# A minibinder against a lipoyl-binding domain

The target was a lipoyl-binding domain-containing protein from Planctomycetia, possibly a single domain of it. Its site comprised a largely hydrophobic β-strand and neighbouring loops bearing acidic and nonpolar side chains.

Target sequence: MTSSAFYEVRIPDFEIPAARLFLTAWLSSSGTHVESDDPLCEICAGDIVIEIMAKRNGVFYHAAVDVDDELVTGTLIGKIELESQFKR

Starting binder: SMSPAERARRARLRELRTILVRLINEKAALRAQGRLTPAIRADYVRQIEETEELIAPLLAVDGVRMRVRRQ

Predicted structure:
């Protein structure tokens, strides 16, 4: 039996000066299977809408972040539990 | 430490996002002043769309998609 590994999903630095970021929607529910390039959540910076996509295959779990919460670079928004086999 | 290619990508993103924010704010200001004619609006929309097209491949590396609201 192999142990699970997790891939942390964090807000990258978008390099938008003075922009405040807010979580506007979850696009993948906690506990669901996702694949690379699946949308996980939607964030806004004013009129700019940003989608964070999965970069791994596995089961996505939300962090303790709710819709309308303000986000900063590095904020943990979730984790992807990787498959027992490594990414193929 | 960041590769030269990655440093260039981030610098280009910063430049393009600065341009995008400027276009959004200018368009909004003209609308608020009652000076956003159909021709001027179309020009801003075109420039915003062109800027989005330049940004998209640079953001794909980060697993990110971006667009401007049509408000």
């Amino acid at each position: 039996m192999t142990s699970s590994a997790f891939y942390e999903v964090r807000i990258p630095d978008f390099e938008i000066p003075a922009a405040r970021l807010f979580l506007t929607a979850w696009l993948s529910s906690s506990g669901t299977h996702v694949e690379s390039d699946d949308p996980l959540c939607e964030i806004c910076a004013g009129d700019i809408v940003i989608e964070i996509m999965a970069k791994r295959n596995g089961v996505f779990y939300h962090a303790a972040v709710d819709v309308d919460d303000e986000l900063v670079t590095g904020t943990l928004i979730g984790k992807i539990e990787l498959e027992s086999q490594f990414k193929r | 430490s960041m590769s030269p290619a990655e440093r260039a990508r981030r610098a280009r993103l910063r430049e393009l996002r600065t341009i995008l924010v400027r276009l959004i704010n200018e368009k909004a200001a003209l609308r608020a002043q009652g000076r956003l004619t159909p021709a001027i609006r179309a020009d801003y929309v075109r420039q915003i769309e062109e800027t989005e097209e330049l940004i998209a491949p640079l953001l794909a590396v980060d697993g990110v998609r971006m667009r401007v609201r049509r408000q």

The binder paired its own strand with the target's and laid its first helix alongside. Every structure and outcome described here was computed, not measured. Each mutant was compared with the parent sequence, the best design up to that point. All changes were in the binder.

## The strand pair and the first helix

The first mutant combined Arg14Lys, Arg67Gly and Arg69Lys. Arg14 had formed a salt bridge with target Glu15, Arg67 had bridged target Glu42 and Glu51, and Arg69 had lain against target Asp47 and Val49. It was predicted to bind far worse. No reliable complex emerged, perhaps partly because glycine loosened the strand.

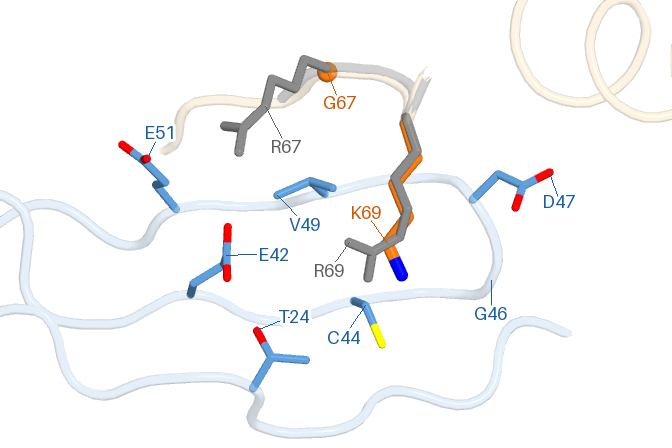
Arg69Lys and Arg67Gly near target Glu42, Asp47, Val49 and Glu51, with old side chains gray, new ones orange and target residues blue. These views use one predicted model apiece and draw its polar contacts as dashes; the discussion ignores those that don't recur across predictions.

Leu20Met, Ile24Leu and Arg67Tyr altered two helix residues touching target Ile48, plus the bridging strand arginine. The modelled interaction became much weaker. With the binder's placement uncertain, no single change could be blamed.

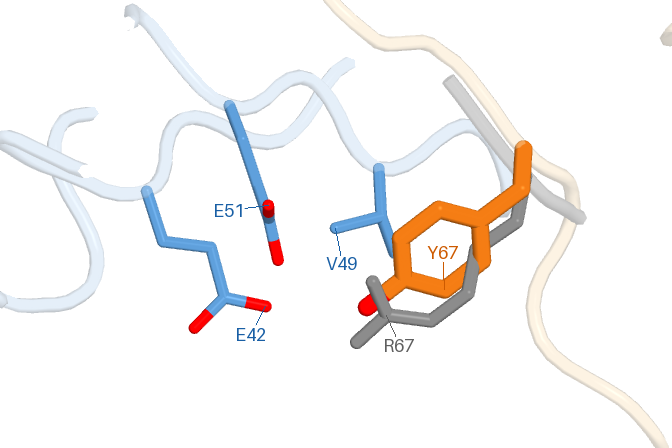
Arg67Tyr beside target Glu42, Val49 and Glu51.

Next came Arg10Tyr, Leu20Met and Val21Thr. Arg10 had paired with target Glu15, Leu20 had rested on target Ile48, and Val21 had grazed target Ile16 and Ile48. This mutant greatly underperformed in silico and found no clear docking position. A lost charge pair or altered helix packing may have contributed.

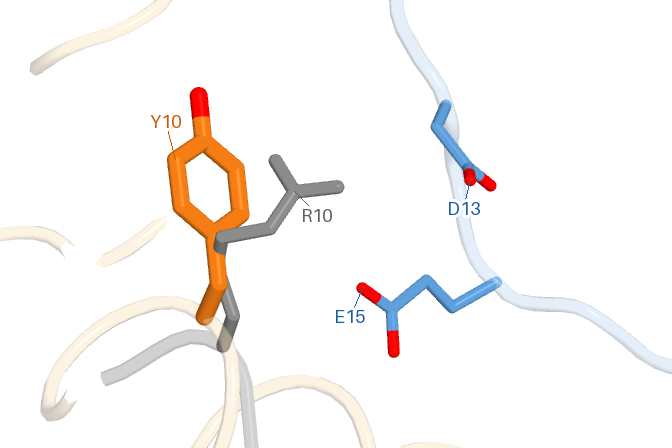
Arg10Tyr near target Asp13 and Glu15.

Val61Gln and Arg67Leu replaced a light contact with target Lys55 and the arginine spanning the two target glutamates. Expected affinity fell sharply, and the model was too uncertain to show why.

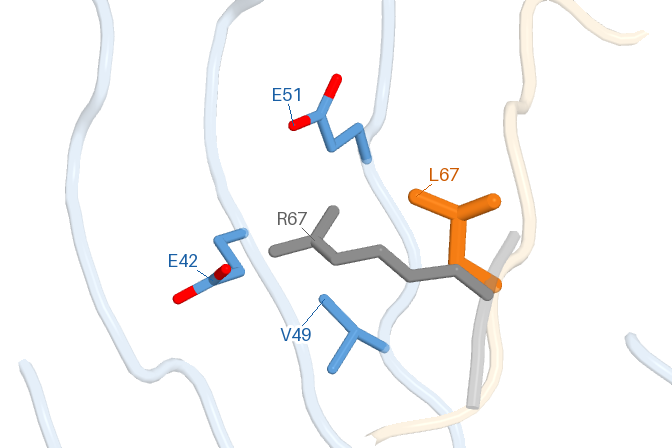
Arg67Leu with target Glu42, Val49 and Glu51.

Ala56Val, Met66Leu and Arg69Lys involved, respectively, a residue without steady target contact, one on target Ile48, and one on target Asp47 and Val49. The mutant was predicted to bind worse. Leu66 and Lys69 kept those contacts, and Lys69 added a hydrogen bond to the target's Gly46 backbone, so the contacts did not explain the decline.

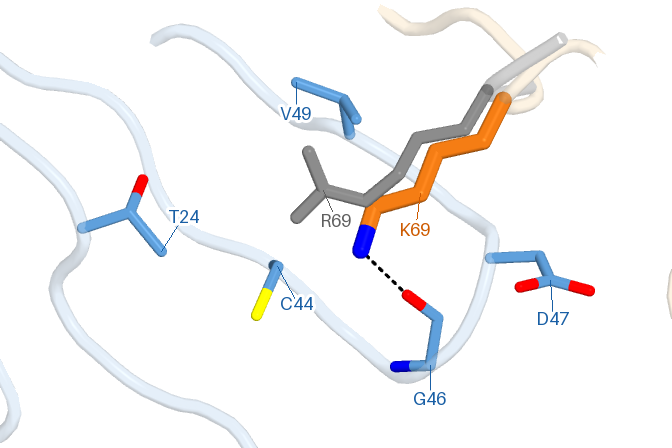
Arg69Lys near target Gly46, Asp47 and Val49.

Arg14His and Arg67Val exchanged arginines that had reached target Glu15, Glu42 and Glu51. The pair underperformed badly in silico, yielding no dependable complex. Removing positive charge from both helix and strand plausibly reduced attraction to this acidic site.

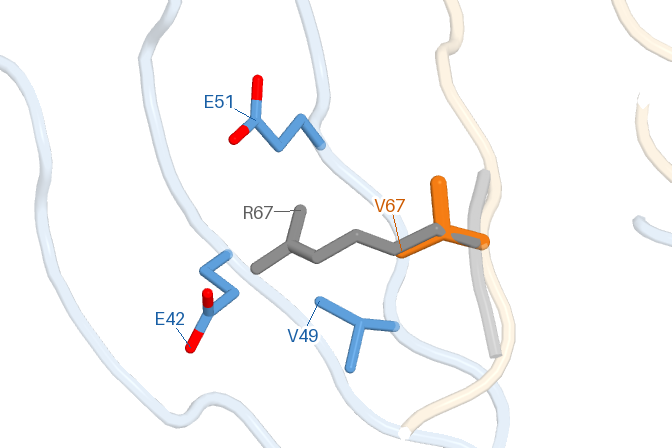
Arg67Val facing target Glu42, Val49 and Glu51.

Arg10Lys, Arg14Val and Arg67Lys changed both partners of target Glu15 and the partner of target Glu42 and Glu51. The modelled interaction weakened. All these salt bridges disappeared: Lys10 only brushed Glu15, Val14 leaned on it, and Lys67 kept just its backbone bond to target Val49. Lysine's charge apparently did not make up for arginine's reach and shape.

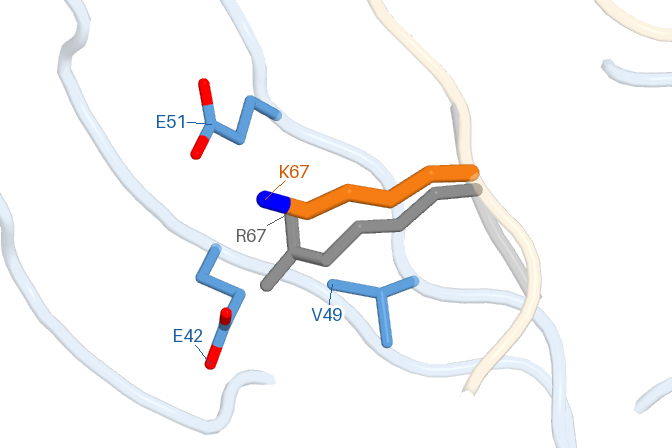
Arg67Lys alongside target Glu42, Val49 and Glu51.

Gly63Ser, Arg65Asn and Arg69Glu affected residues whose backbones paired with target Met53, Glu51 and Asp47, respectively. Predicted binding was far worse, with no settled arrangement. Asparagine's low strand propensity, or repulsion between binder Glu69 and target Asp47, could have disturbed the pairing.

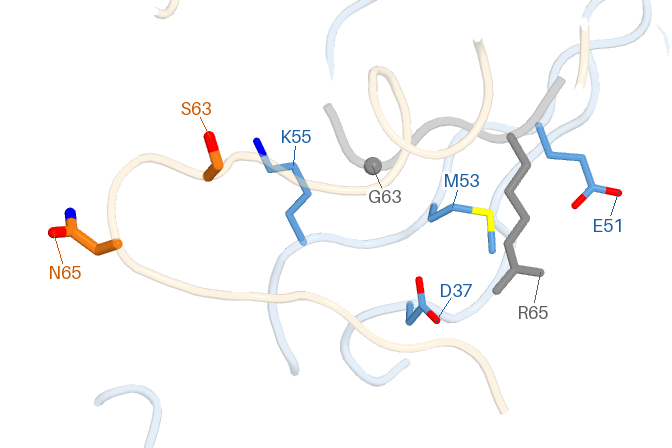
Arg65Asn and Gly63Ser, overlaid on the parent's pose, near target Asp37, Glu51, Met53 and Lys55.

## Between the target's loop and strand

Arg17Tyr, Val64Phe and Met66Leu came together. Arg17 had touched target Phe14 and Ile16 and hydrogen-bonded to the Phe14 backbone; Val64 had touched target Phe14, and Met66 target Ile48. This mutant outperformed the starting design in silico and became the parent sequence.

Phe64 now reached target Pro12, Phe14, Ile50 and Ile52. Tyr17 retained target Ile16, Leu66 retained target Ile48, and binder Val21 gained target Pro17. The large ring at 64 probably filled a hydrophobic patch that valine had only edged, although its effect was not isolated.

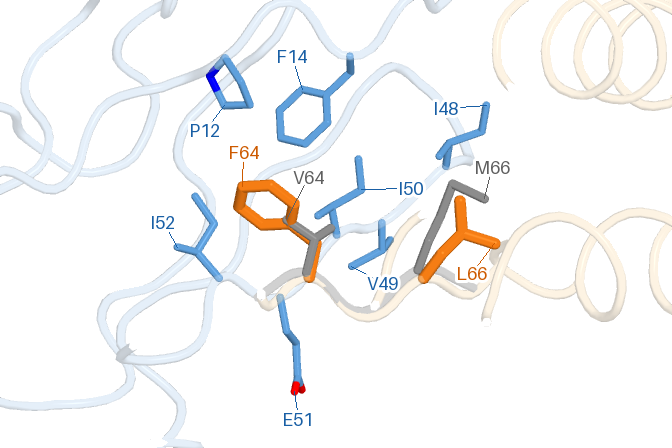
Val64Phe and Met66Leu among target Pro12, Phe14, Ile48, Ile50 and Ile52.

Asp62Gly, Phe64Gly and Val68Leu replaced that ring, an aspartate grazing target Lys55 and a valine on target Asp47. The changes were expected to reduce affinity greatly. Gly64 made only glancing contacts, Leu68 had no steady partner, and binder Ile24 and Leu66 lost target Ile48. Uncovering the hydrophobic patch was a likely cause.

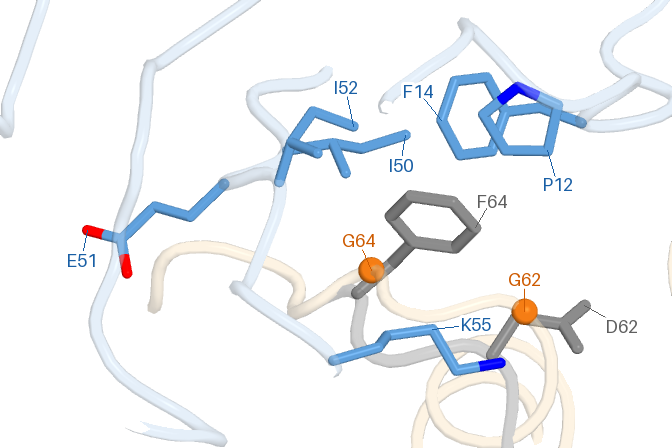
Phe64Gly and Asp62Gly near target Pro12, Phe14, Ile50, Ile52 and Lys55.

Val21Ile, Arg65Lys and Val68Ile changed residues resting on target Pro17, Met53 and Asp47, respectively. The modelled interaction grew far weaker. Lys65 preserved its contacts, but both new isoleucines met target Ile48, which binder Ile24 and Leu66 lost. The added bulk may have displaced better packing.

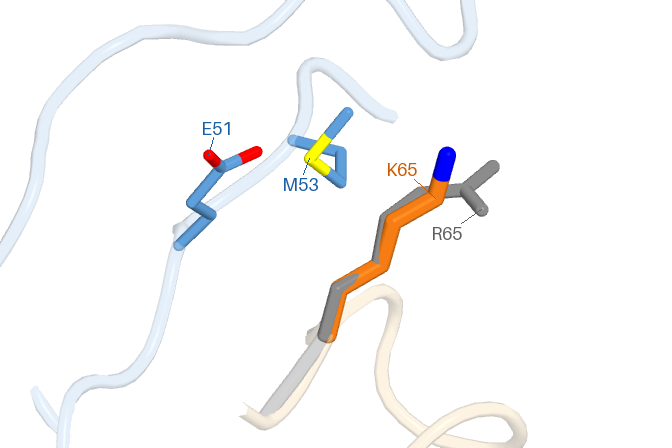
Arg65Lys beside target Glu51 and Met53.

Arg14Gln, Tyr17Arg and Val68Ile altered contacts with target Glu15, Ile16 and Asp47. The mutant was predicted to bind much worse and could not be placed reliably. Since the starting design had accommodated Arg17, loss of the Arg14 salt bridge or added bulk at 68 seemed likelier explanations.

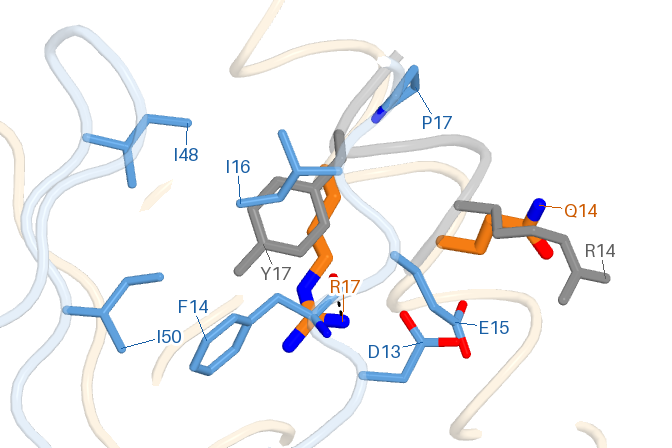
Tyr17Arg and Arg14Gln near target Phe14, Glu15 and Ile16.

Tyr17Asn and Leu20Arg replaced the helix side chains covering target Ile16 and Ile48. In silico, the mutant fell far behind the parent sequence, without a well-defined complex. These polar replacements probably suited the two isoleucines poorly.

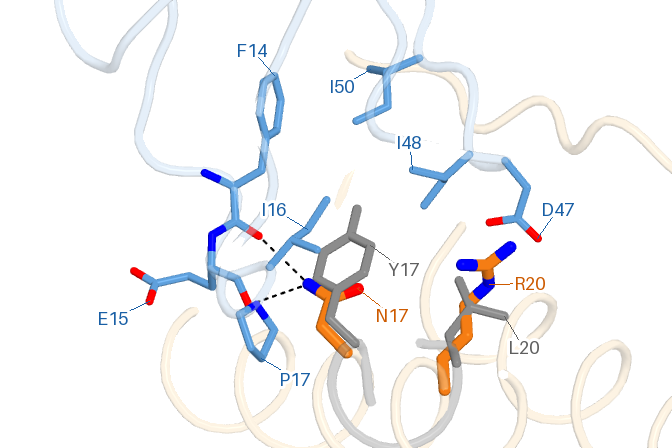
Tyr17Asn and Leu20Arg near target Ile16, Asp47 and Ile48.

## The strand's ends and the adjoining helices

Arg67His and Arg69Leu changed two residues lying on target Val49. In this parent, Arg67 also bridged target Glu42, while Arg69 touched target Asp47 and bonded to the target's Gly46 backbone. The pair was expected to enhance affinity and was carried forward.

Both new residues kept their backbone pairing and Val49 contact, and binder Leu66 gained target Ile50. The Glu42 salt bridge was therefore dispensable in this setting, perhaps offset by closer strand packing.

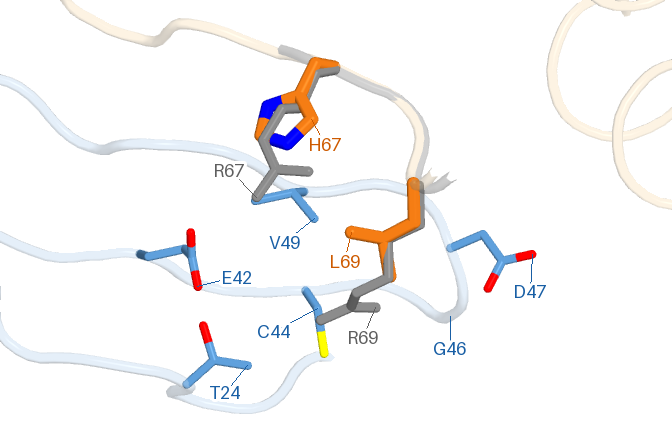
Arg69Leu and Arg67His near target Glu42, Gly46, Asp47 and Val49.

Asp62Gln and Phe64Arg exchanged the residue skimming target Lys55 and the ring in the hydrophobic patch. Predicted affinity dropped steeply. Both replacements touched the same target residues as before, so the likely cost was chemical: arginine brought a charge into nonpolar surroundings.

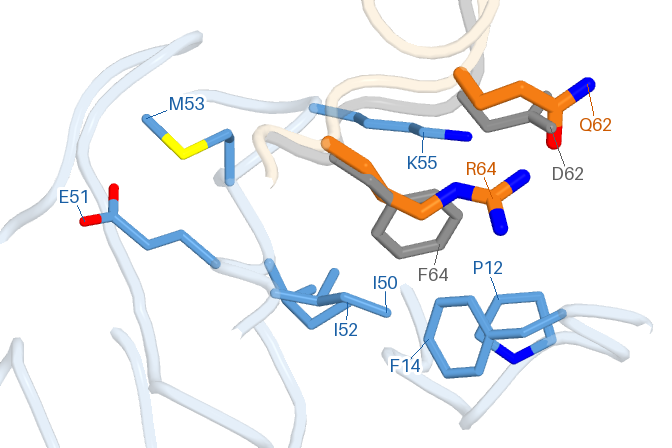
Phe64Arg and Asp62Gln among target Pro12, Phe14, Ile50, Ile52 and Lys55.

Tyr17Met, Leu59Ala and Leu69Arg changed a residue on target Ile16, one without steady target contact, and one on target Asp47 and Val49. The modelled interaction got stronger, making this the parent sequence.

Met17 touched target Glu15 and Ile16, and Arg69 regained its bond to target Gly46. Binder Arg10 and Leu13 settled against target Glu15, with Arg10 also bonding to the target's Asp13 backbone. Flexible methionine may have let the helix sit closer, though the three changes were not tested separately.

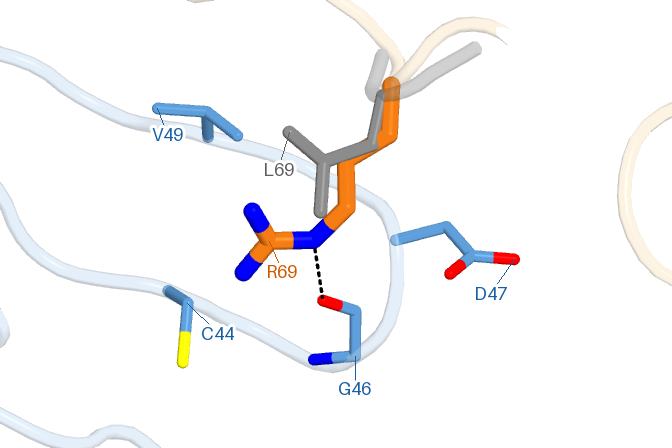
Leu69Arg beside target Cys44, Gly46, Asp47 and Val49.

## The whole interface

That last mutant was the best overall, predicted to bind far better than the starting design. It carried Arg17Met, Leu59Ala, Val64Phe, Met66Leu and Arg67His.

Final binder: SMSPAERARRARLRELMTILVRLINEKAALRAQGRLTPAIRADYVRQIEETEELIAPLAAVDGFRLHVRRQ

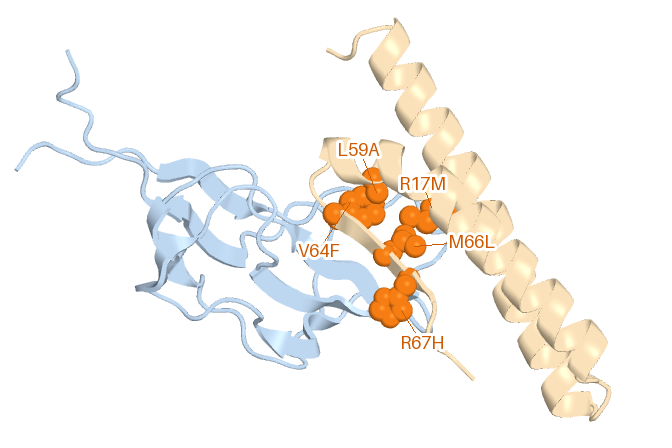
The final complex, with the target pale blue, the binder pale orange and side chains differing from the start as orange spheres.

The predictions favored backbone pairing through binder positions 63, 65, 67 and 69, with a large nonpolar ring at 64 against target Pro12, Phe14, Ile50 and Ile52. Binder Leu20, Ile24 and Leu66 covered target Ile48, while His67 and Arg69 covered target Val49. On the helix, the preferred arrangement had arginines at 10 and 14 for target Glu15, methionine at 17 for target Ile16, and valine at 21 for target Pro17.

The predictions disfavored mutants with glycine or arginine at 64, a charge at 20, extra bulk at 21 and 68, an acid at 69, or either Glu15-binding arginine replaced. Histidine was the only replacement at 67 found in an improved mutant. Because every mutant combined changes, these preferences for individual positions remained inferences.